# Shaping an antibody interface against YqkB

The starting design was an antibody Fv modelled against YqkB, an uncharacterized protein from Bacillus subtilis, with both VH and VL touching the target. Every structure and binding outcome described here was computed, and none was measured.

Target sequence: MNIHVTDAAKQALQQAFDANPGKKAQLRYDAEGCGCAVSGVPTIWLAEELTGQCEQLETNGIPLYIQSSQKVFFDDQMTIDYNEKAKTLALKSPAEMLSPRMSILVK

Starting design: VH: QVQLVQSGAEVKKPGASVKVSCKASGYTGTNYYVNWMRQAPGQGLEWMGWIFSIDGATTYADKFQGRVTFTLDTSISTAYMELSRLRSDDTAVYYCARQHILNLGQLRYWGQGTLVTVSS VL: DVVMTQSPLSLPVTLGQPASISCRSSQSLLASNGMNLVHWYLQKPGQSPQLLIYLAEFRDSGVPDRFSGSGSGTDFTLKISRVEAEDVGVYYCMQNYQDPFTFGQGTKLEIK

A model of the two together, with the target as the first chain:
Amino acid sequence: MNIHVTDAAKQALQQAFDANPGKKAQLRYDAEGCGCAVSGVPTIWLAEELTGQCEQLETNGIPLYIQSSQKVFFDDQMTIDYNEKAKTLALKSPAEMLSPRMSILVK
Amino acid sequence: QVQLVQSGAEVKKPGASVKVSCKASGYTGTNYYVNWMRQAPGQGLEWMGWIFSIDGATTYADKFQGRVTFTLDTSISTAYMELSRLRSDDTAVYYCARQHILNLGQLRYWGQGTLVTVSS
Amino acid sequence: DVVMTQSPLSLPVTLGQPASISCRSSQSLLASNGMNLVHWYLQKPGQSPQLLIYLAEFRDSGVPDRFSGSGSGTDFTLKISRVEAEDVGVYYCMQNYQDPFTFGQGTKLEIK
Repeated sequence: MNIHVTDAAKQALQQAFDANPGKKAQLRYDAEGCGCAVSGVPTIWLAEELTGQCEQLETNGIPLYIQSSQKVFFDDQMTIDYNEKAKTLALKSPAEMLSPRMSILVK
Repeated sequence: QVQLVQSGAEVKKPGASVKVSCKASGYTGTNYYVNWMRQAPGQGLEWMGWIFSIDGATTYADKFQGRVTFTLDTSISTAYMELSRLRSDDTAVYYCARQHILNLGQLRYWGQGTLVTVSS
Repeated sequence: DVVMTQSPLSLPVTLGQPASISCRSSQSLLASNGMNLVHWYLQKPGQSPQLLIYLAEFRDSGVPDRFSGSGSGTDFTLKISRVEAEDVGVYYCMQNYQDPFTFGQGTKLEIK
């Protein structure tokens, strides 16, 4: 599973890392993320410890992890972009926008 | 270039069943919902339900519960909708739409539609 | 069931003039993640519906910037800044906040 992180998204993630020393970034499928009829939402979780059996994702220089059991919710190739106006991350596949607003949650 | 190609138009008598296929190509997502909608002539769109690719779980709108069955053959990227005990008011164009598991309900990719005509 | 009420149902517009379509829901469509679960589709004559605006405000890839969406909670608006001949068709809002997912009645846009 390969994730390309745009330059703007790298800057936003680096700011989050700098503000949270010692925490690791994990891409998560949050099944309770909207409180609505659709399934869960993608989220970046910053925490001191990774949960479950995690593996490091192939990215262009950003350390990012995923639980192996959650890989089924994501595409093999994705892009993390940044929406400057909304000041949020976005998650895309080659075919479509997956989430135009992807939160970073600090634990 | 994502494409959803549906089976051809059908003419049925009341009481029969119809099975519409929806084959996807060019889509790289591994898991998805397939939504089914219909549109009676000159009328608006009506959601019929969806099927989930991971476990085959289905949700049917109450109006169709007991008459509709969704199935999915992931090995050939093809979804099926079967509607039984057809009535004249089931005459409609039936659409499939594929929804990525992560998106929040927007339907970007639609099939071309399948006209089902129910007449005695 | 969530009722989606569109207004107007018929919209004759002069080429080059703005157009606005309203969609009102019988309950709030604002999810806990801050997104409004409302999407806008255009069905051109003889075609399948095509996505224009998703989550109330985001343009789908390839949709001209003369289309915009706004609103929150129960009231949503699709605007076309300058109507072109290719914009003719029926516009639908759709909610997917709650089962069953429901569409508005449609707004037929015509050039007068």

Numbering is sequential along each chain, and binder residues are marked VH or VL. In CDR-H3, VH Leu102 lay against target Tyr29, Phe73, Phe74 and Leu98. VL covered the target loop from Cys34 to Ala37, along with Pro100 and Arg101.

## The VL loops and the hydrophobic patch

The first design changed VL aspartate 99, which grazed target Ala37, to glutamate. It was predicted to perform on a par with the start. The longer side chain still only grazed Ala37, and the substitution was dropped.

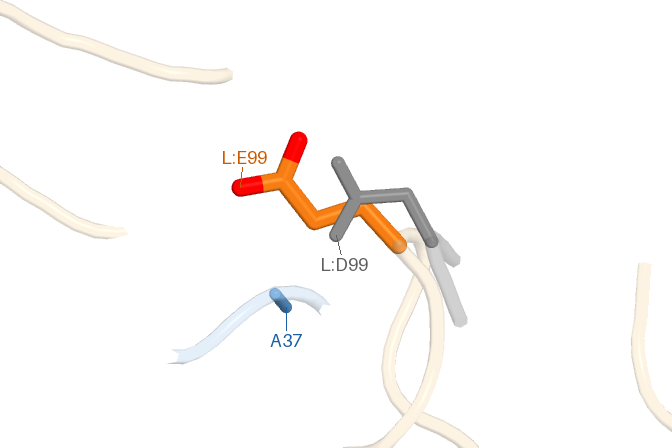
VL aspartate 99 to glutamate near target Ala37, with the old side chain gray, the new one orange and target residues blue. Each close-up shows one of several predicted models, with close polar atoms joined by dashes; the description keeps to bonds found in a majority of the models.

Next came VH asparagine 31 to valine and VL leucine 55 to isoleucine. The asparagine had hydrogen-bonded to the target Val72 backbone, and the leucine had touched target Pro100. The predicted effect on binding was neutral, so neither was kept. Valine rested on Val72 and Phe73, perhaps offsetting the lost bond, while isoleucine stayed on Pro100.

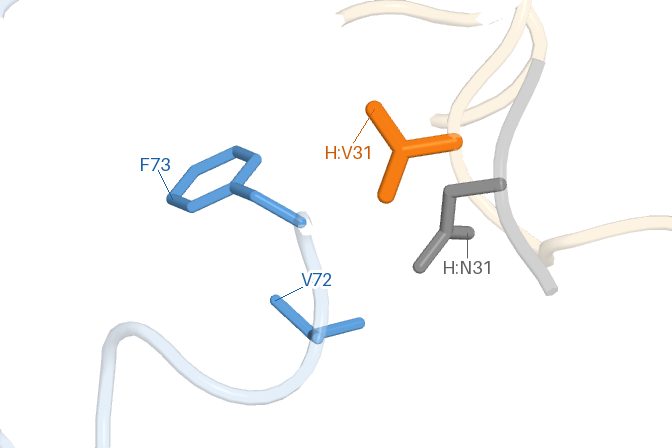
VH asparagine 31 to valine, with target Val72 and Phe73.

VH histidine 100 to asparagine was paired with VL alanine 31 to asparagine. Histidine had hydrogen-bonded to target Asp75 and touched Leu98, while alanine had met target Cys34. Modelling suggested unchanged binding, and both were set aside. VH Asn100 kept the Asp75 bond and Leu98 contact, whereas VL Asn31 found no lasting partner.

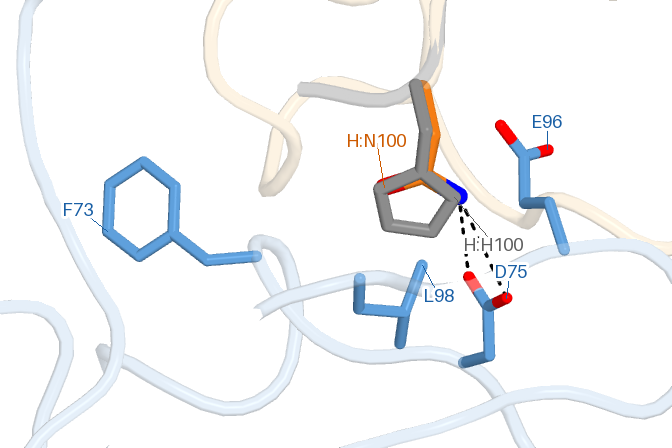
VH histidine 100 to asparagine, with target Asp75 and Leu98.

VH isoleucine 54 to valine and VL leucine 55 to phenylalanine altered residues resting on target Val72 and Pro100, respectively. The computed effect on binding was unfavorable, and the pair was dropped. Both contacts survived, but VH Leu102 lost target Phe73, possibly reflecting a poorer fit.

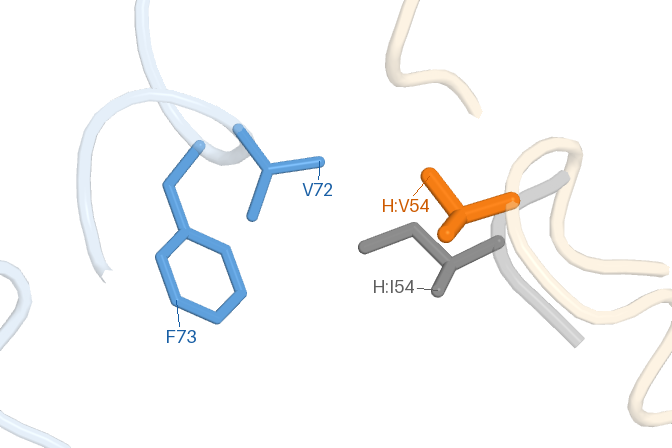
VH isoleucine 54 to valine, with target Val72 and Phe73.

VH asparagine 103, hydrogen-bonded to target Glu96, was then changed to threonine. Predicted binding appeared enhanced, making this the best design so far. Threonine gave up the bond and settled against target Leu98, suggesting that its methyl group suited this hydrophobic surface.

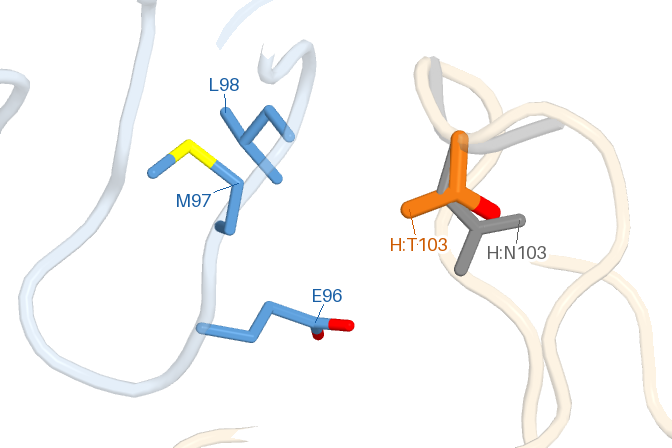
VH asparagine 103 to threonine, with target Glu96, Met97 and Leu98.

## The cysteine loop and the stretch from Ala95 to Arg101

VL serine 32 to valine replaced a residue that touched target Cys34 and hydrogen-bonded to its backbone. Predicted affinity was preserved, and serine stayed. Valine retained the bond between backbones and added contact with target Gly35, perhaps compensating for the missing hydroxyl.

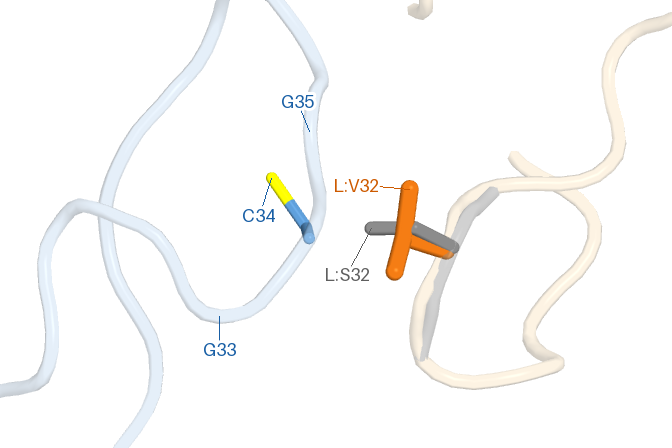
VL serine 32 to valine, with target Gly33, Cys34 and Gly35.

VH threonine 28 to asparagine came with VL methionine 35 to phenylalanine. Threonine had skimmed target Asp75 and Ala95, and methionine had leaned on target Arg101. This form was predicted to match the best design so far and was not retained. The ring covered both Pro100 and Arg101, but asparagine made no stable contact and nearby VH Thr30 lost hydrogen bonds, so gains and losses may have cancelled.

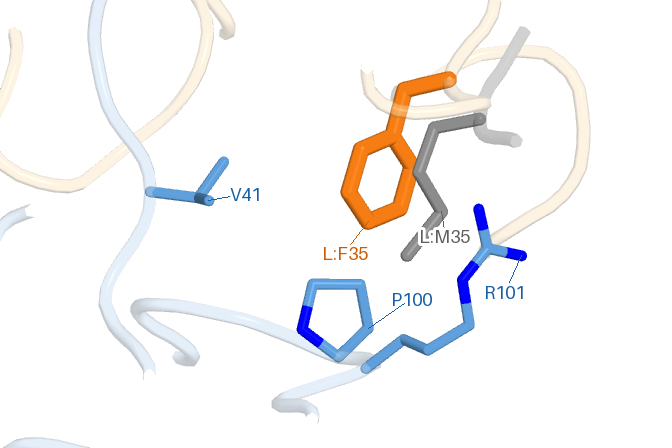
VL methionine 35 to phenylalanine, with target Pro100 and Arg101.

Another design combined VH tryptophan 50 to glycine with VH tyrosine 109 to arginine. Tryptophan had brushed target Ala37, and tyrosine had hydrogen-bonded to the target Ala95 backbone. The modelled effect on binding was neutral, and neither was adopted. Both new residues lacked steady contacts, though a salt bridge from VH Arg108 to target Glu96 may have compensated.

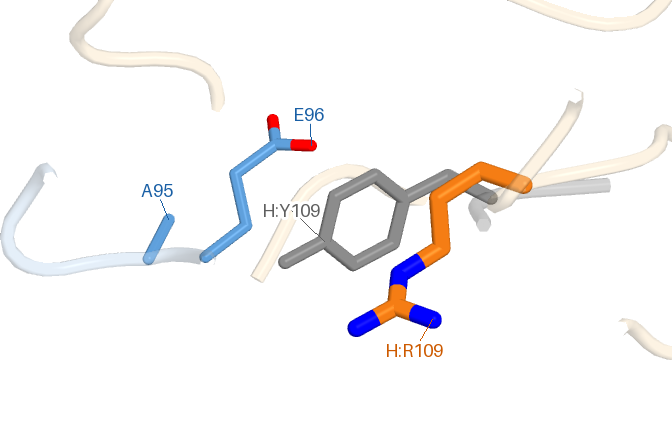
VH tyrosine 109 to arginine, with target Ala95 and Glu96.

VL asparagine 96 to valine and VL glutamine 98 to valine followed. Both amides had lightly touched target Ala37, the former also reaching Val38. Modelling suggested better binding, and both substitutions were carried forward. The valines themselves hardly met the target, so the benefit may have been indirect: VH His100 gained contact with target Glu96, and VH Arg108 formed a salt bridge to it.

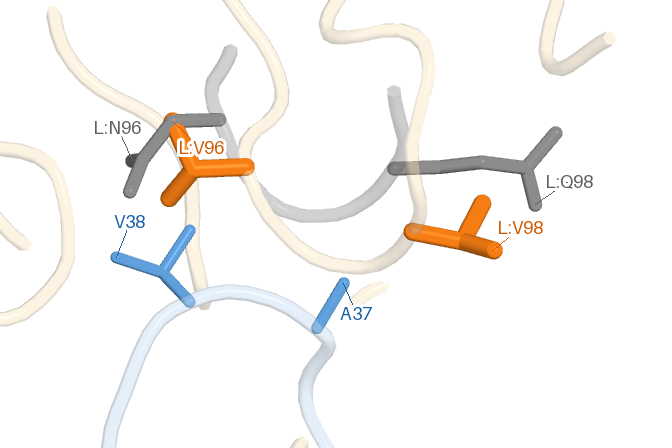
VL asparagine 96 to valine and glutamine 98 to valine, with target Ala37 and Val38.

VL phenylalanine 101, which lay against target Val38, was changed to tyrosine. No effect on binding was predicted, and phenylalanine remained. Tyrosine made the same contact, and its hydroxyl found no bonding partner on the target.

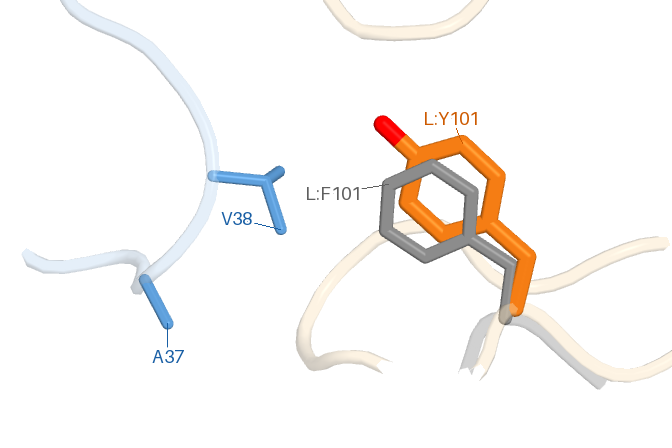
VL phenylalanine 101 to tyrosine, with target Ala37 and Val38.

## Around target Phe73 and the flanking loops

VH isoleucine 101 to valine was combined with VL methionine 35 to phenylalanine. The old residues had touched target Phe73 and Arg101, respectively. Binding appeared enhanced in the prediction, and this became the best design so far. Valine held Phe73, the new ring spanned Pro100 and Arg101, and the VL Gly34 backbone bonded to Arg101. Broader packing may have helped, but the same phenylalanine had appeared in a neutral pair, so neither substitution could take sole credit.

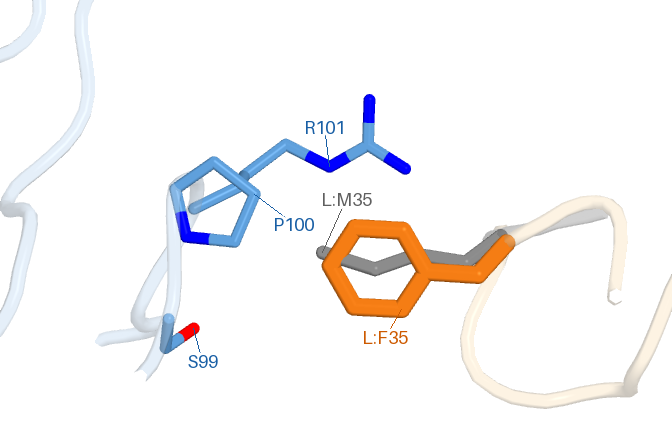
VL methionine 35 to phenylalanine, with target Ser99, Pro100 and Arg101.

VL serine 32, by now hydrogen-bonded to the target Gly33 backbone, was changed to tyrosine. Computed affinity held steady, and serine was kept. Tyrosine touched and bonded to both Gly33 and Cys34, but VH Tyr109 lost its bond to target Ala95, possibly evening the balance.

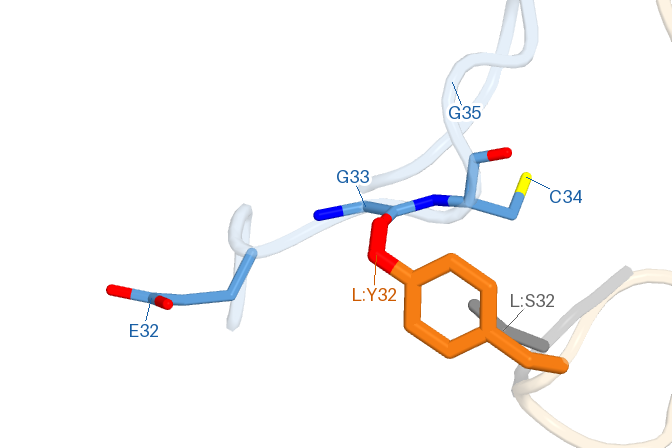
VL serine 32 to tyrosine, with target Gly33 and Cys34.

VH valine 101 to tryptophan enlarged a side chain resting on target Phe73. This form was predicted to perform far worse than the best design so far and was discarded. Tryptophan reached target Tyr29 and bonded to the Phe73 backbone, but VH Arg108 lost its salt bridge to target Glu96. The bulky ring probably disturbed the surrounding fit despite its own added contacts.

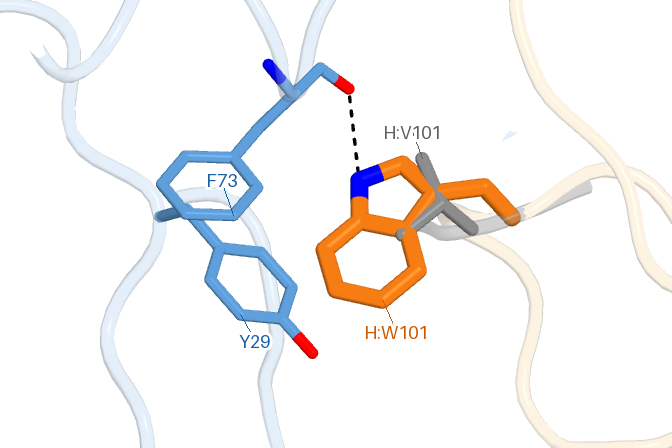
VH valine 101 to tryptophan, with target Tyr29 and Phe73.

VL phenylalanine 58 to tyrosine and VL tyrosine 97 to phenylalanine exchanged rings lying on target Pro100 and Cys36, respectively. The predicted effect on binding was neutral, and neither was kept. Both contacts persisted, as did the backbone bond from VL residue 97 to target Ala37, suggesting that the hydroxyls mattered little.

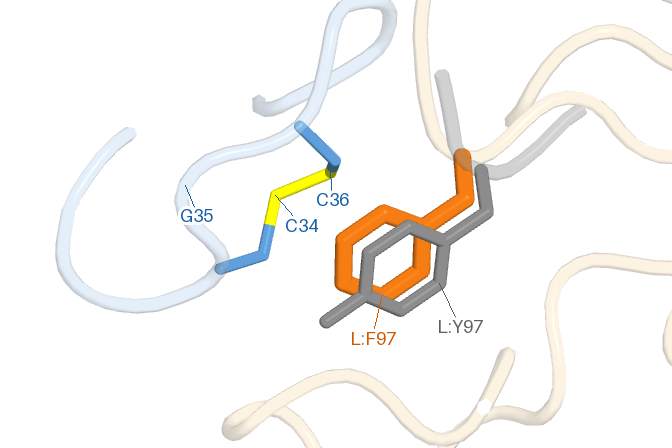
VL tyrosine 97 to phenylalanine, with target Cys34, Gly35 and Cys36.

VL tyrosine 97 to phenylalanine, over target Cys36, was also paired with VH glutamine 106 to lysine, at a position without stable contacts. Modelling suggested unchanged binding, so the pair was left behind. Phenylalanine kept tyrosine's contacts, while lysine formed a salt bridge with target Glu96 and bonded to the Met97 backbone. The loss of VH Thr30's bonds to target Phe74 and Asp75 may have offset this.

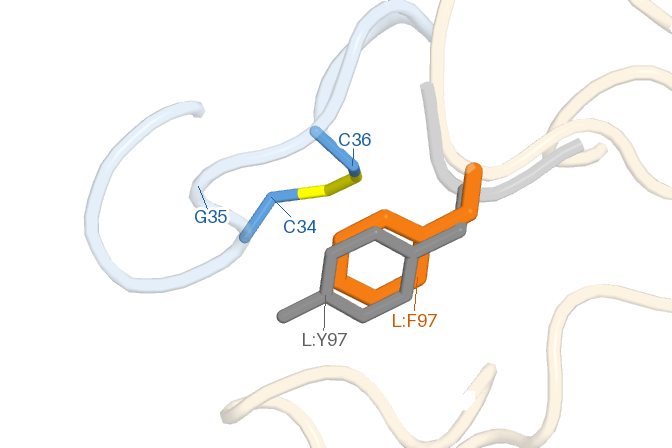
VL tyrosine 97 to phenylalanine beside target Cys34, Gly35 and Cys36.

VH tyrosine 27 to histidine accompanied VH leucine 104 to valine. Tyrosine had grazed target Glu96, and leucine had covered target Ser39 and Val41. The computed effect on binding was unfavorable, and both were rejected. Histidine had no lasting contact and valine only brushed target Gly40, so lost reach was a plausible cause, alongside lost VH Thr30 bonds.

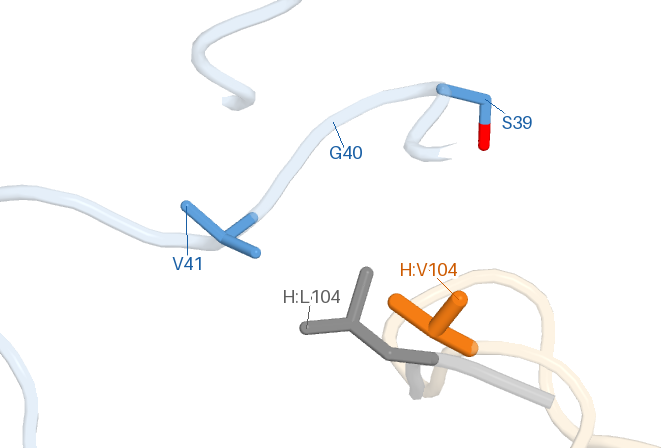
VH leucine 104 to valine, with target Ser39, Gly40 and Val41.

VH isoleucine 54 to alanine was tried with VL valine 96 to phenylalanine. Isoleucine had rested on target Val72 and Phe73, while valine had skimmed target Ala37. Predicted binding appeared diminished, and neither was retained. Phenylalanine reached target Val38, but alanine lost touch with Val72 and Phe73, a likely cost that this pairing could not isolate.

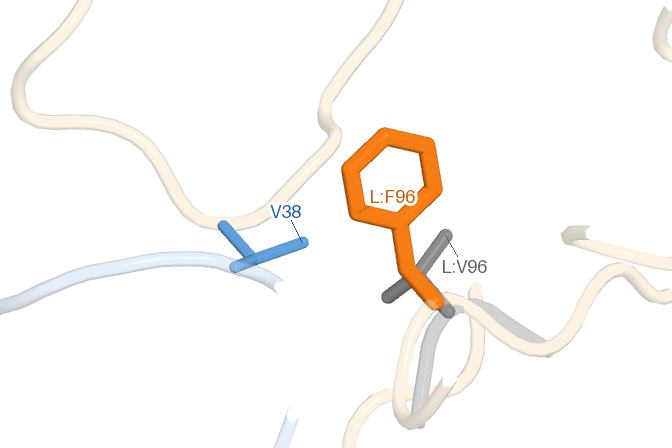
VL valine 96 to phenylalanine, with target Val38.

## The whole interface

The best design overall carried VH isoleucine 101 to valine and asparagine 103 to threonine, plus VL methionine 35 to phenylalanine, asparagine 96 to valine and glutamine 98 to valine. It was predicted to bind far better than the start, with a confidently modelled interface.

Final design: VH: QVQLVQSGAEVKKPGASVKVSCKASGYTGTNYYVNWMRQAPGQGLEWMGWIFSIDGATTYADKFQGRVTFTLDTSISTAYMELSRLRSDDTAVYYCARQHVLTLGQLRYWGQGTLVTVSS VL: DVVMTQSPLSLPVTLGQPASISCRSSQSLLASNGFNLVHWYLQKPGQSPQLLIYLAEFRDSGVPDRFSGSGSGTDFTLKISRVEAEDVGVYYCMQVYVDPFTFGQGTKLEIK

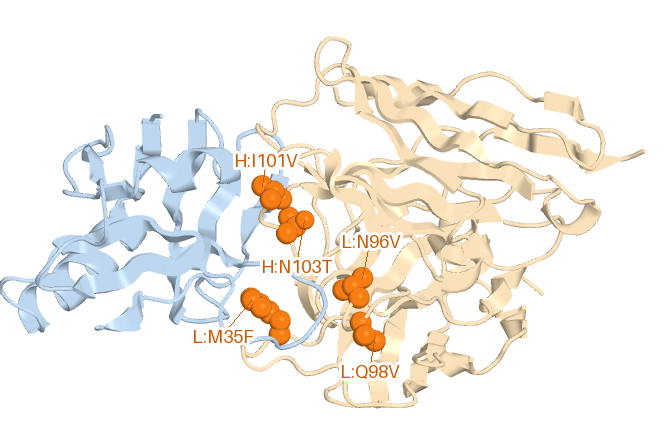
The final complex, with the target pale blue, the binder pale orange and side chains that differ from the start as orange spheres.

The predictions favored a largely hydrophobic CDR-H3, with VH Val101 on target Phe73, VH Leu102 in the aromatic patch, VH Thr103 on target Leu98 and VH Leu104 reaching target Val41. VH Ile54 extended this packing to target Val72. Around it, they favored polar partners: VH Thr30 and His100 for target Asp75, and VH Arg108 for target Glu96. On the VL side, the preferred design placed Phe35 over target Pro100 and Arg101, an aromatic ring at VL 97 over target Cys36, and valines together at VL 96 and 98.

The predictions argued most strongly against tryptophan at VH 101, and also against the pairs that shortened VH 54 or VH 104. Extra contacts tended to bring no predicted gain when hydrogen bonds or salt bridges were lost elsewhere.